# Editing a helical minibinder against a bacterial AAA+ ATPase domain

The target is a bacterial AAA+ ATPase domain-containing protein. The site is made mostly of loops, with some help from neighboring helices and a strand, and it mixes charged, polar and nonpolar side chains. A 72-residue minibinder faces it with helices 2 and 3.

Target sequence: MKNLNILITGSPGTGKTTLVRSLCHSLKDFNPAGFYTQEIREKGKRLGFELVSLDGPGMILAHTDLPGDFQVGRYGVDVSGFDRFLKRLRLDNTQTGLIVIDEIGKMECFSDNFAALVYTALDSPIPVLATVAAKGGGLITAVKKRPDVEVVELTLHNRNELAPELERRIRNFLS

Starting binder: FEADIRRAEELGREVAALPNPSKRAKRLVLFLGDNIRKAVRTGDPEDRAIYQRKARAEIEYLEKLLAEVAAQ

Computed backbone of the complex, before any changes:
Amino acid sequence: MKNLNILITGSPGTGKTTLVRSLCHSLKDFNPAGFYTQEIREKGKRLGFELVSLDGPGMILAHTDLPGDFQVGRYGVDVSGFDRFLKRLRLDNTQTGLIVIDEIGKMECFSDNFAALVYTALDSPIPVLATVAAKGGGLITAVKKRPDVEVVELTLHNRNELAPELERRIRNFLS
Amino acid sequence: FEADIRRAEELGREVAALPNPSKRAKRLVLFLGDNIRKAVRTGDPEDRAIYQRKARAEIEYLEKLLAEVAAQ
């Protein structure tokens, strides 16, 4: 009888977002709410990242063309836009059966509002499915240490089996 | 935290008194009881604070669900 908070870790490029999108599709009847990340590409070159909201407008989180004080690698991060995006999310609707956060990562951690949203979601009675950066301090480390969080590593060994396993667990919890 | 325990007991009785309580409401009463027990039993103050916040969030969620039922 415990709440279900699952954080998926794994090296970049292992398919964490693909796994999350697959689960959102297969669990759509439970009204997942939140967001996932997509790469912005032109002619095969990655230029940035956009957030896809499950229930509203998305936003460009990071891009090589974004100016300002917040940078991760070559990408400028639109922290104020991210804060506005977070205010539009409706995670506390009683019809919401699953909260989806892709990703708890370095870019998102520039926002204190994001940290607060993550803690509120993990404290809530609604199951959380999130991805979390493999490395990092602060919020990234703190969420992995919580007693109510299960960390699951996506690997090449389990990448084909993990989606149906997690779907079964989440569906059984929600049924 | 004692007030939260009393409110949890009241909510348990309120859900049990419903003619047709939802599966979600019944499950939340069970989660609430489990988090209260964990908060009382743990020796770790950081874990206790988490379980107490979870119990409070479950109380608020149950109150919202019950208000929606009453408003039908």

Every structure and outcome here is computed, not measured. Each step edits the binder and compares the variant with the incumbent, the best design so far.

## 1. What does R53Y do in helix 3?

Result: R53Y is expected to hurt badly. The binder's R53 forms a salt bridge with target D123, despite lying near the positive target R146. Tyrosine has no charge to offer the aspartate, and the model finds no reliable placement for the variant. Losing the bridge is a plausible cause, and the starting design stays.

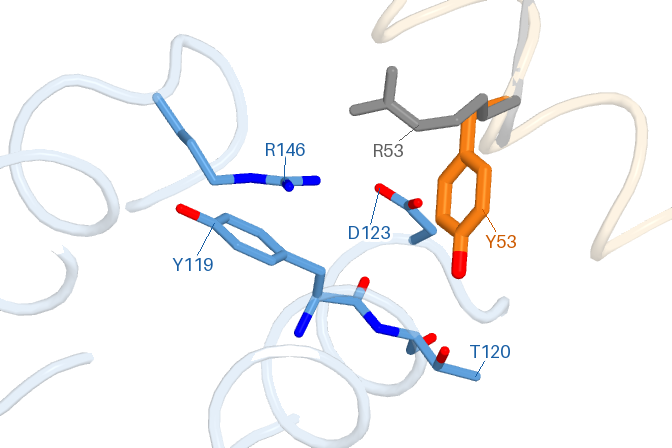
R53Y, laid onto the earlier design's pose near target Y119, T120, D123 and R146, with the old side chain gray, the new one orange and target residues blue. In every panel, a dashed line is a polar contact in that particular model; only those that persist from model to model count as bonds in the text.

## 2. How does R53K fare at the same position?

Result: With R53K, the binder is far less likely to bind, by the model, and its docking is again uncertain. R53 stays. Lysine keeps the positive charge, so charge alone seems insufficient. Pairing with target D123 may take arginine's longer reach and its flat guanidinium group, which can hydrogen-bond to both oxygens of a carboxylate.

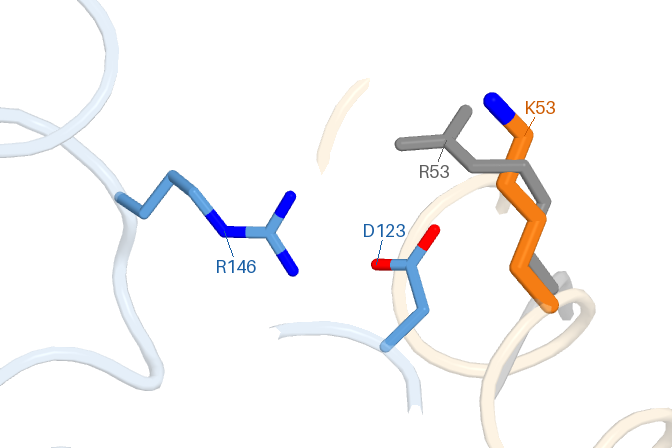
R53K beside target D123 and R146.

## 3. What about K54R, one residue along?

Result: K54R is expected to hurt, and is dropped. The binder's K54 nestles among target N3, D123 and D148, forming a salt bridge with D148 and a hydrogen bond to the backbone of L122. The arginine variant has no dependable pose to inspect, but lysine's compact tip may suit this crowded spot better.

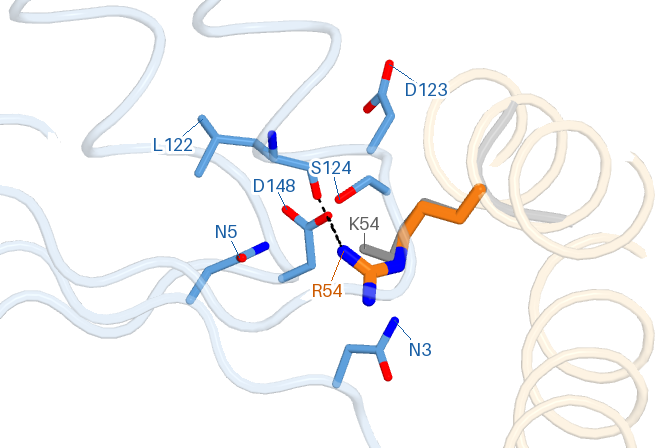
K54R among target N3, N5, L122, D123, S124 and D148.

## 4. What happens with D34E and K64R together?

Result: The pair is expected to help, and this variant becomes the incumbent. In helix 2, D34 only grazes target M1 and K2, while the longer E34 rests against K2. In helix 3, R64 keeps the lysine's hydrogen bond to the backbone of target D92 and its contact with T94. The binder's L65 loses touch with target T94. Better reach at position 34 may contribute, but the edits cannot be credited separately.

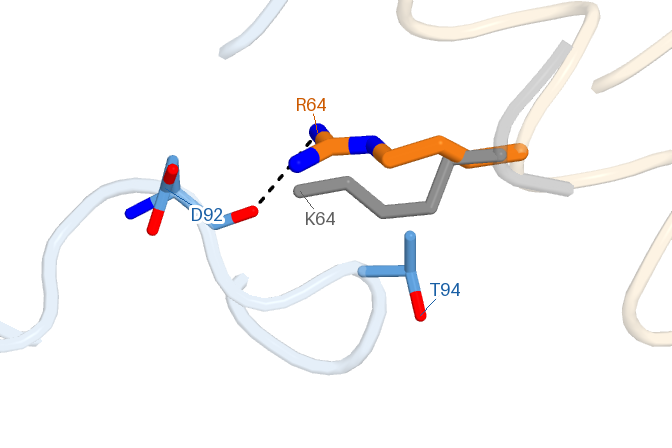
K64R next to target D92 and T94.

## 5. How does I50T affect helix 3?

Result: I50T is expected to make little difference, so the incumbent keeps I50. Isoleucine lies against target R146 and P147, whereas the smaller, more polar threonine reaches only P147. The binder's R64 also slips off target T94. Neither lost contact appears essential.

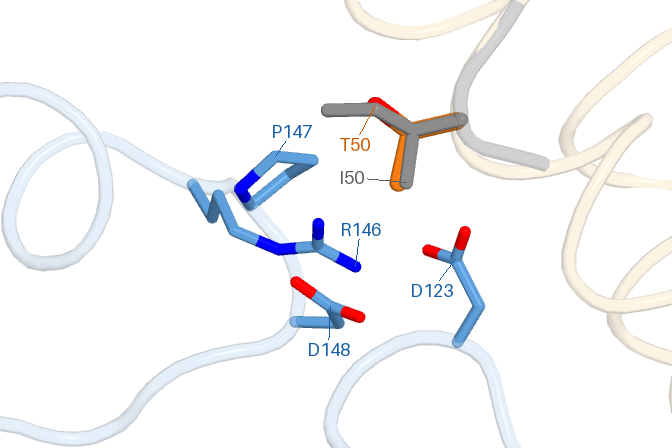
I50T near target D123, R146, P147 and D148.

## 6. What do F31Q and N35D do in helix 2?

Result: This variant is more likely to bind, by the model, and both edits carry forward. F31 leans on target K2 and F173, while Q31 just brushes P125 and F173. N35 hydrogen-bonds to target N3, while D35 finds no consistent partner.

Elsewhere, the binder's R27 trades a hydrogen bond to the backbone of target F173 for packing against that residue, and its L65 returns to target T94. The edited positions themselves lose contact, so their interactions do not explain the gain.

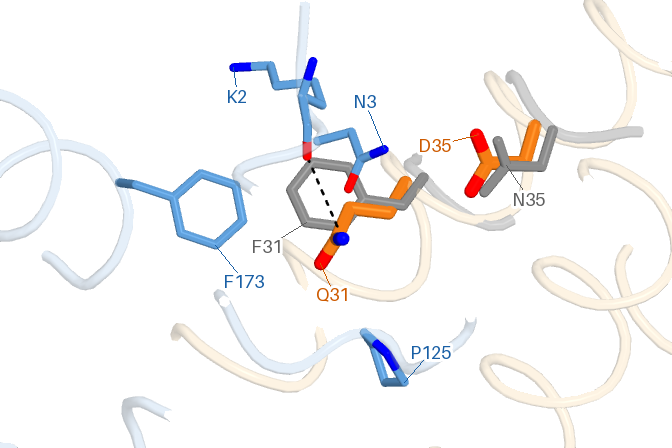
F31Q and N35D with target K2, N3, P125 and F173.

## 7. What follows from removing a hydroxyl with Y61F?

Result: Y61F is expected to help, giving a new incumbent. In helix 3, Y61 sets its ring against target T94, P125 and I126 and hydrogen-bonds to the T94 backbone. Phenylalanine keeps the packing and gives up the bond.

Meanwhile, the binder's R24 gains a hydrogen bond to the backbone of target T96 and its D35 gains one to target N3, though its R27 loses one to the backbone of target L174. The ring seems to be what matters on this largely nonpolar patch, where a hydroxyl may not repay the cost of shedding water.

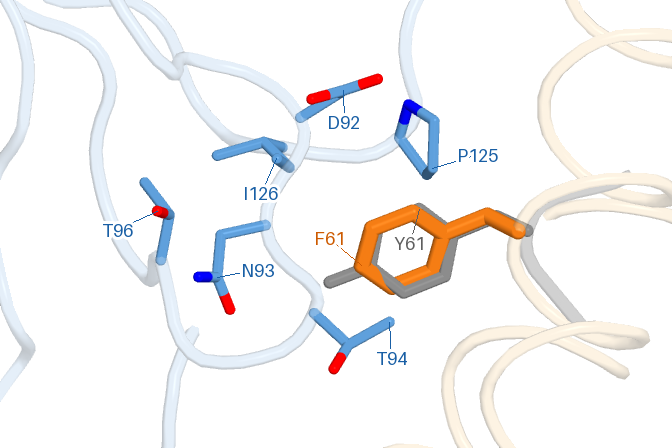
Y61F beside target T94, T96, P125 and I126.

## 8. How do D47V and E58G change helix 3?

Result: Together they make the binder more likely to bind, by the model, and both are kept. V47 touches target P147 as D47 did, but offers the proline a nonpolar surface. E58 lies against target P125, which G58 scarcely reaches.

The binder's R27 regains its hydrogen bond to the backbone of target F173, its Y51 adds contact with target D148, and its D35 lets go of target N3. Both edits remove a negative charge from beside a proline, which may be favorable, though neither is tested alone.

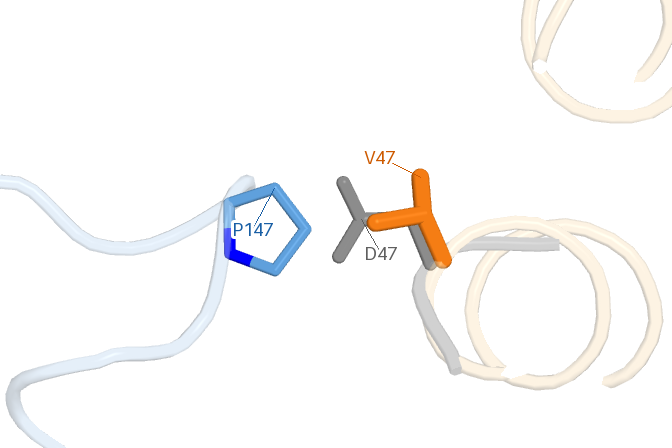
D47V next to target P147.

## 9. What comes of pairing I50V with K54N?

Result: The combination is expected to hurt severely and is discarded. V50 keeps contact with target P147 but exchanges R146 for D148. N54 still touches target D123 and hydrogen-bonds to D148, but lacks lysine's salt bridge and its hydrogen bonds to target N3 and the L122 backbone.

New contacts from the binder's Y51 to the backbone of target P147, and from its R53 to target D123, do not compensate. Since position 50 tolerates threonine, the short, neutral N54 is the likelier cause.

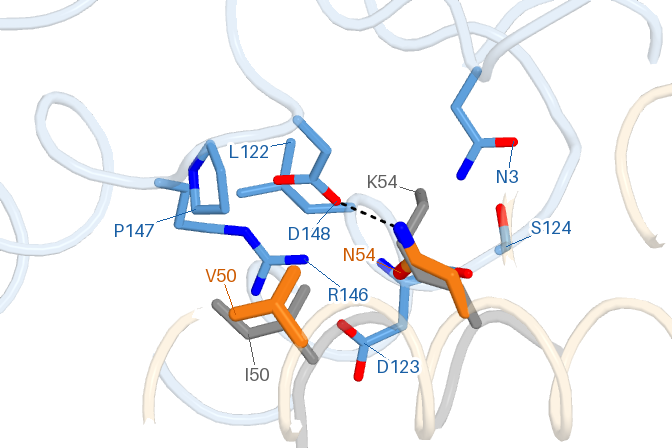
K54N and I50V among target N3, L122, D123, R146, P147 and D148.

## 10. What is the effect of A55V with G58A?

Result: By the model, binding is about as likely as before, and the incumbent stands. In helix 3, neither A55 nor V55 engages the target consistently. A58's methyl group restores contact with target P125, while the binder's K54 loses its hydrogen bond to target N3. Filling the gap left by glycine brings no evident benefit in this pairing.

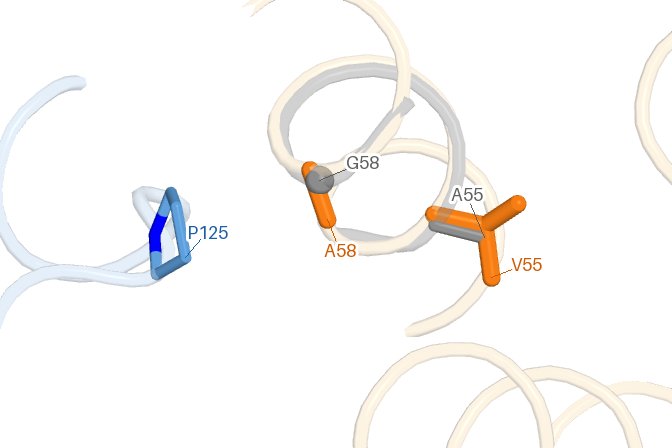
G58A and A55V near target P125.

## 11. How do the larger side chains of L28F and V47I fare?

Result: The edits are expected neither to help nor to hurt, and are not adopted. F28 in helix 2 meets target P125 just as leucine does, and I47 in helix 3 meets target P147 just as valine does. The binder's Q31 shifts from target P125 to M1, and its Y51 leaves target D148. Both prolines seem adequately covered by the smaller residues.

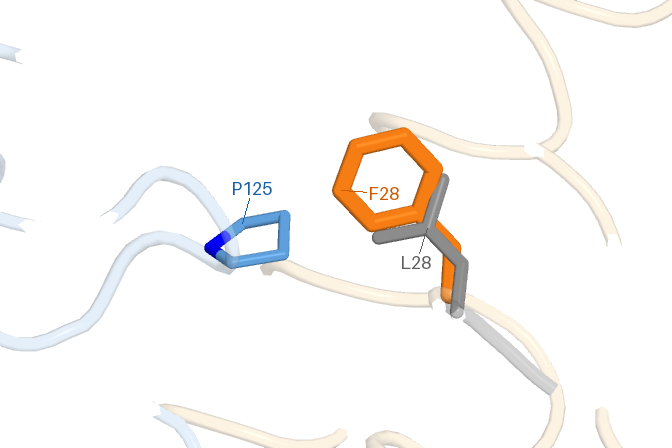
L28F beside target P125.

## 12. What do A3E and T42S contribute?

Result: The variant is about as likely to bind, by the model, so the incumbent remains. Binder position 3 is in helix 1 and position 42 is in a loop. Neither has lasting contact with the target before or after, which fits the outcome.

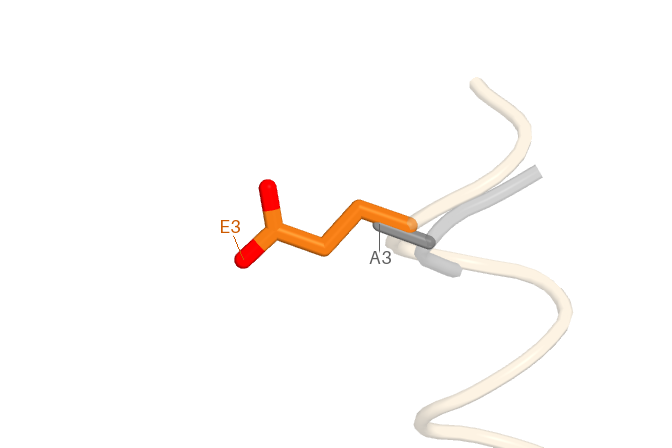
A3E, with no target residue close enough to be drawn.

## 13. What happens when I50D accompanies K54R?

Result: These edits leave the binder less likely to bind, by the model, and neither is kept. D50 retains contact with target P147 and forms a salt bridge with R146, but brings a negative charge near target D123 and D148. R54 reproduces lysine's hydrogen bonds and its salt bridge to target D148.

Repulsion at position 50 may offset the new bridge. However, K54R is also unfavorable alone in step 3, so the aspartate cannot take all the blame with any certainty.

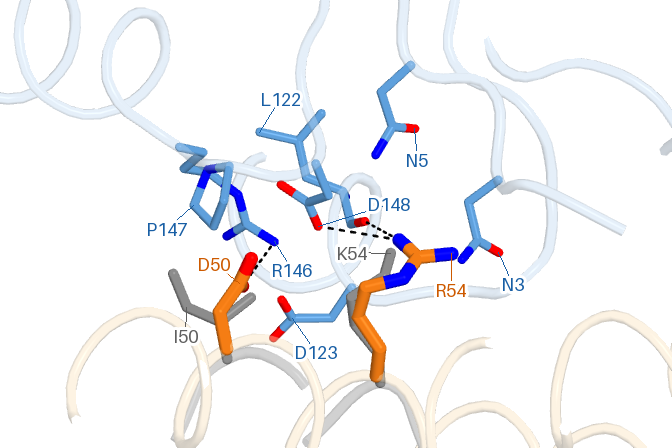
K54R and I50D among target N3, L122, D123, R146, P147 and D148.

## 14. What do E2R and A17R do in helix 1?

Result: No real change in binding is expected, and the incumbent holds. The edits make the binder more positive, but neither position engages the target with either side chain. The binder's R27 loses its hydrogen bond to the backbone of target F173, and its Y51 loses contact with target D148, at no apparent cost.

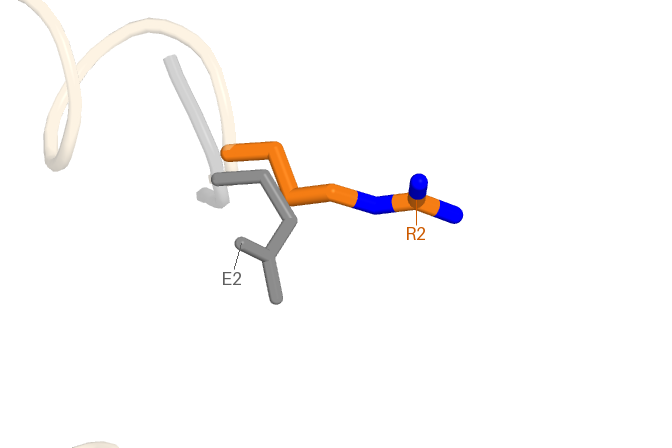
E2R, with no target residue near enough to appear.

## 15. How does R53K behave alongside R64H?

Result: Swapping both helix 3 arginines is expected to hurt, so both stay. K53 makes only glancing contact with target D123, where arginine forms a salt bridge. H64 still touches target T94 but loses the hydrogen bond to the D92 backbone. Both replacements are shorter and may simply fail to reach. R53K is already harmful alone in step 2, leaving histidine's share uncertain.

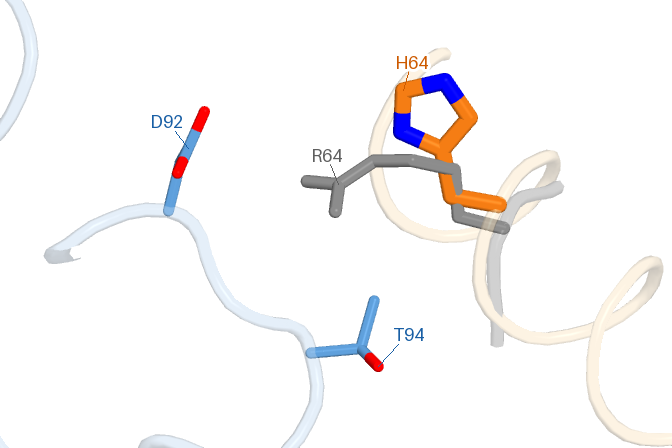
R64H near target D92 and T94.

## 16. What is the outcome of Q31N with F61L?

Result: By the model, this variant is less likely to bind, and it is set aside. The shorter N31 leaves target P125 and only skims F173. L61 keeps target T94 and I126 but also loses P125.

The binder's I50 shifts from target R146 to D148, its R53 adds packing against target D123, and its Y51 loses target P147 and D148. Uncovering target P125 is a plausible cause, though the two edits are not separated.

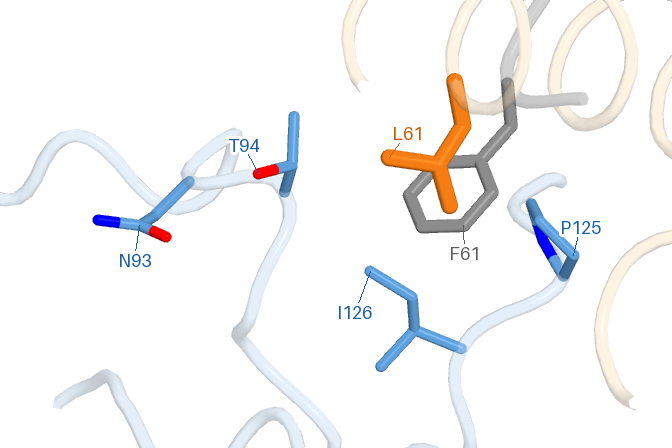
F61L beside target N93, T94, P125 and I126.

## The final design

The best design is the incumbent from step 8, carrying F31Q, D34E, N35D, D47V, E58G, Y61F and K64R. By the model, it is far more likely to bind than the starting design, and its interface is predicted with confidence.

Final binder: FEADIRRAEELGREVAALPNPSKRAKRLVLQLGEDIRKAVRTGDPEVRAIYQRKARAGIEFLERLLAEVAAQ

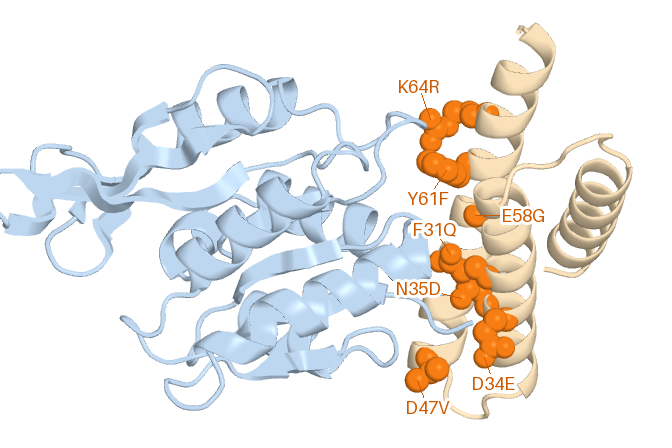
The whole final complex, with the target pale blue, the binder pale orange and side chains that differ from the start as orange spheres.

## What this target wants

The predictions favor two specific positive residues in helix 3: R53 to pair with target D123, and K54 to reach target D148, N3 and the L122 backbone. Swapping arginine and lysine at either position is expected to hurt.

Around them, the predictions favor mostly nonpolar cover for two target prolines. The binder's F61, L28 and Q31 meet target P125, with F61 also covering T94 and I126. Its V47, I50 and Y51 meet target P147. Extra bulk at positions 28 and 47 shows no benefit.

Long polar side chains complete the modelled interface. The binder's R24, R64 and E68 hydrogen-bond to the target loop from D92 to T96, and its R27 reaches the backbone of target F173. Of these, only position 64 is varied.

The predictions argue against replacing R53 or K54. More tentatively, since the evidence comes from paired edits, they disfavor an acid at position 50 and shorter side chains at 31, 61 and 64.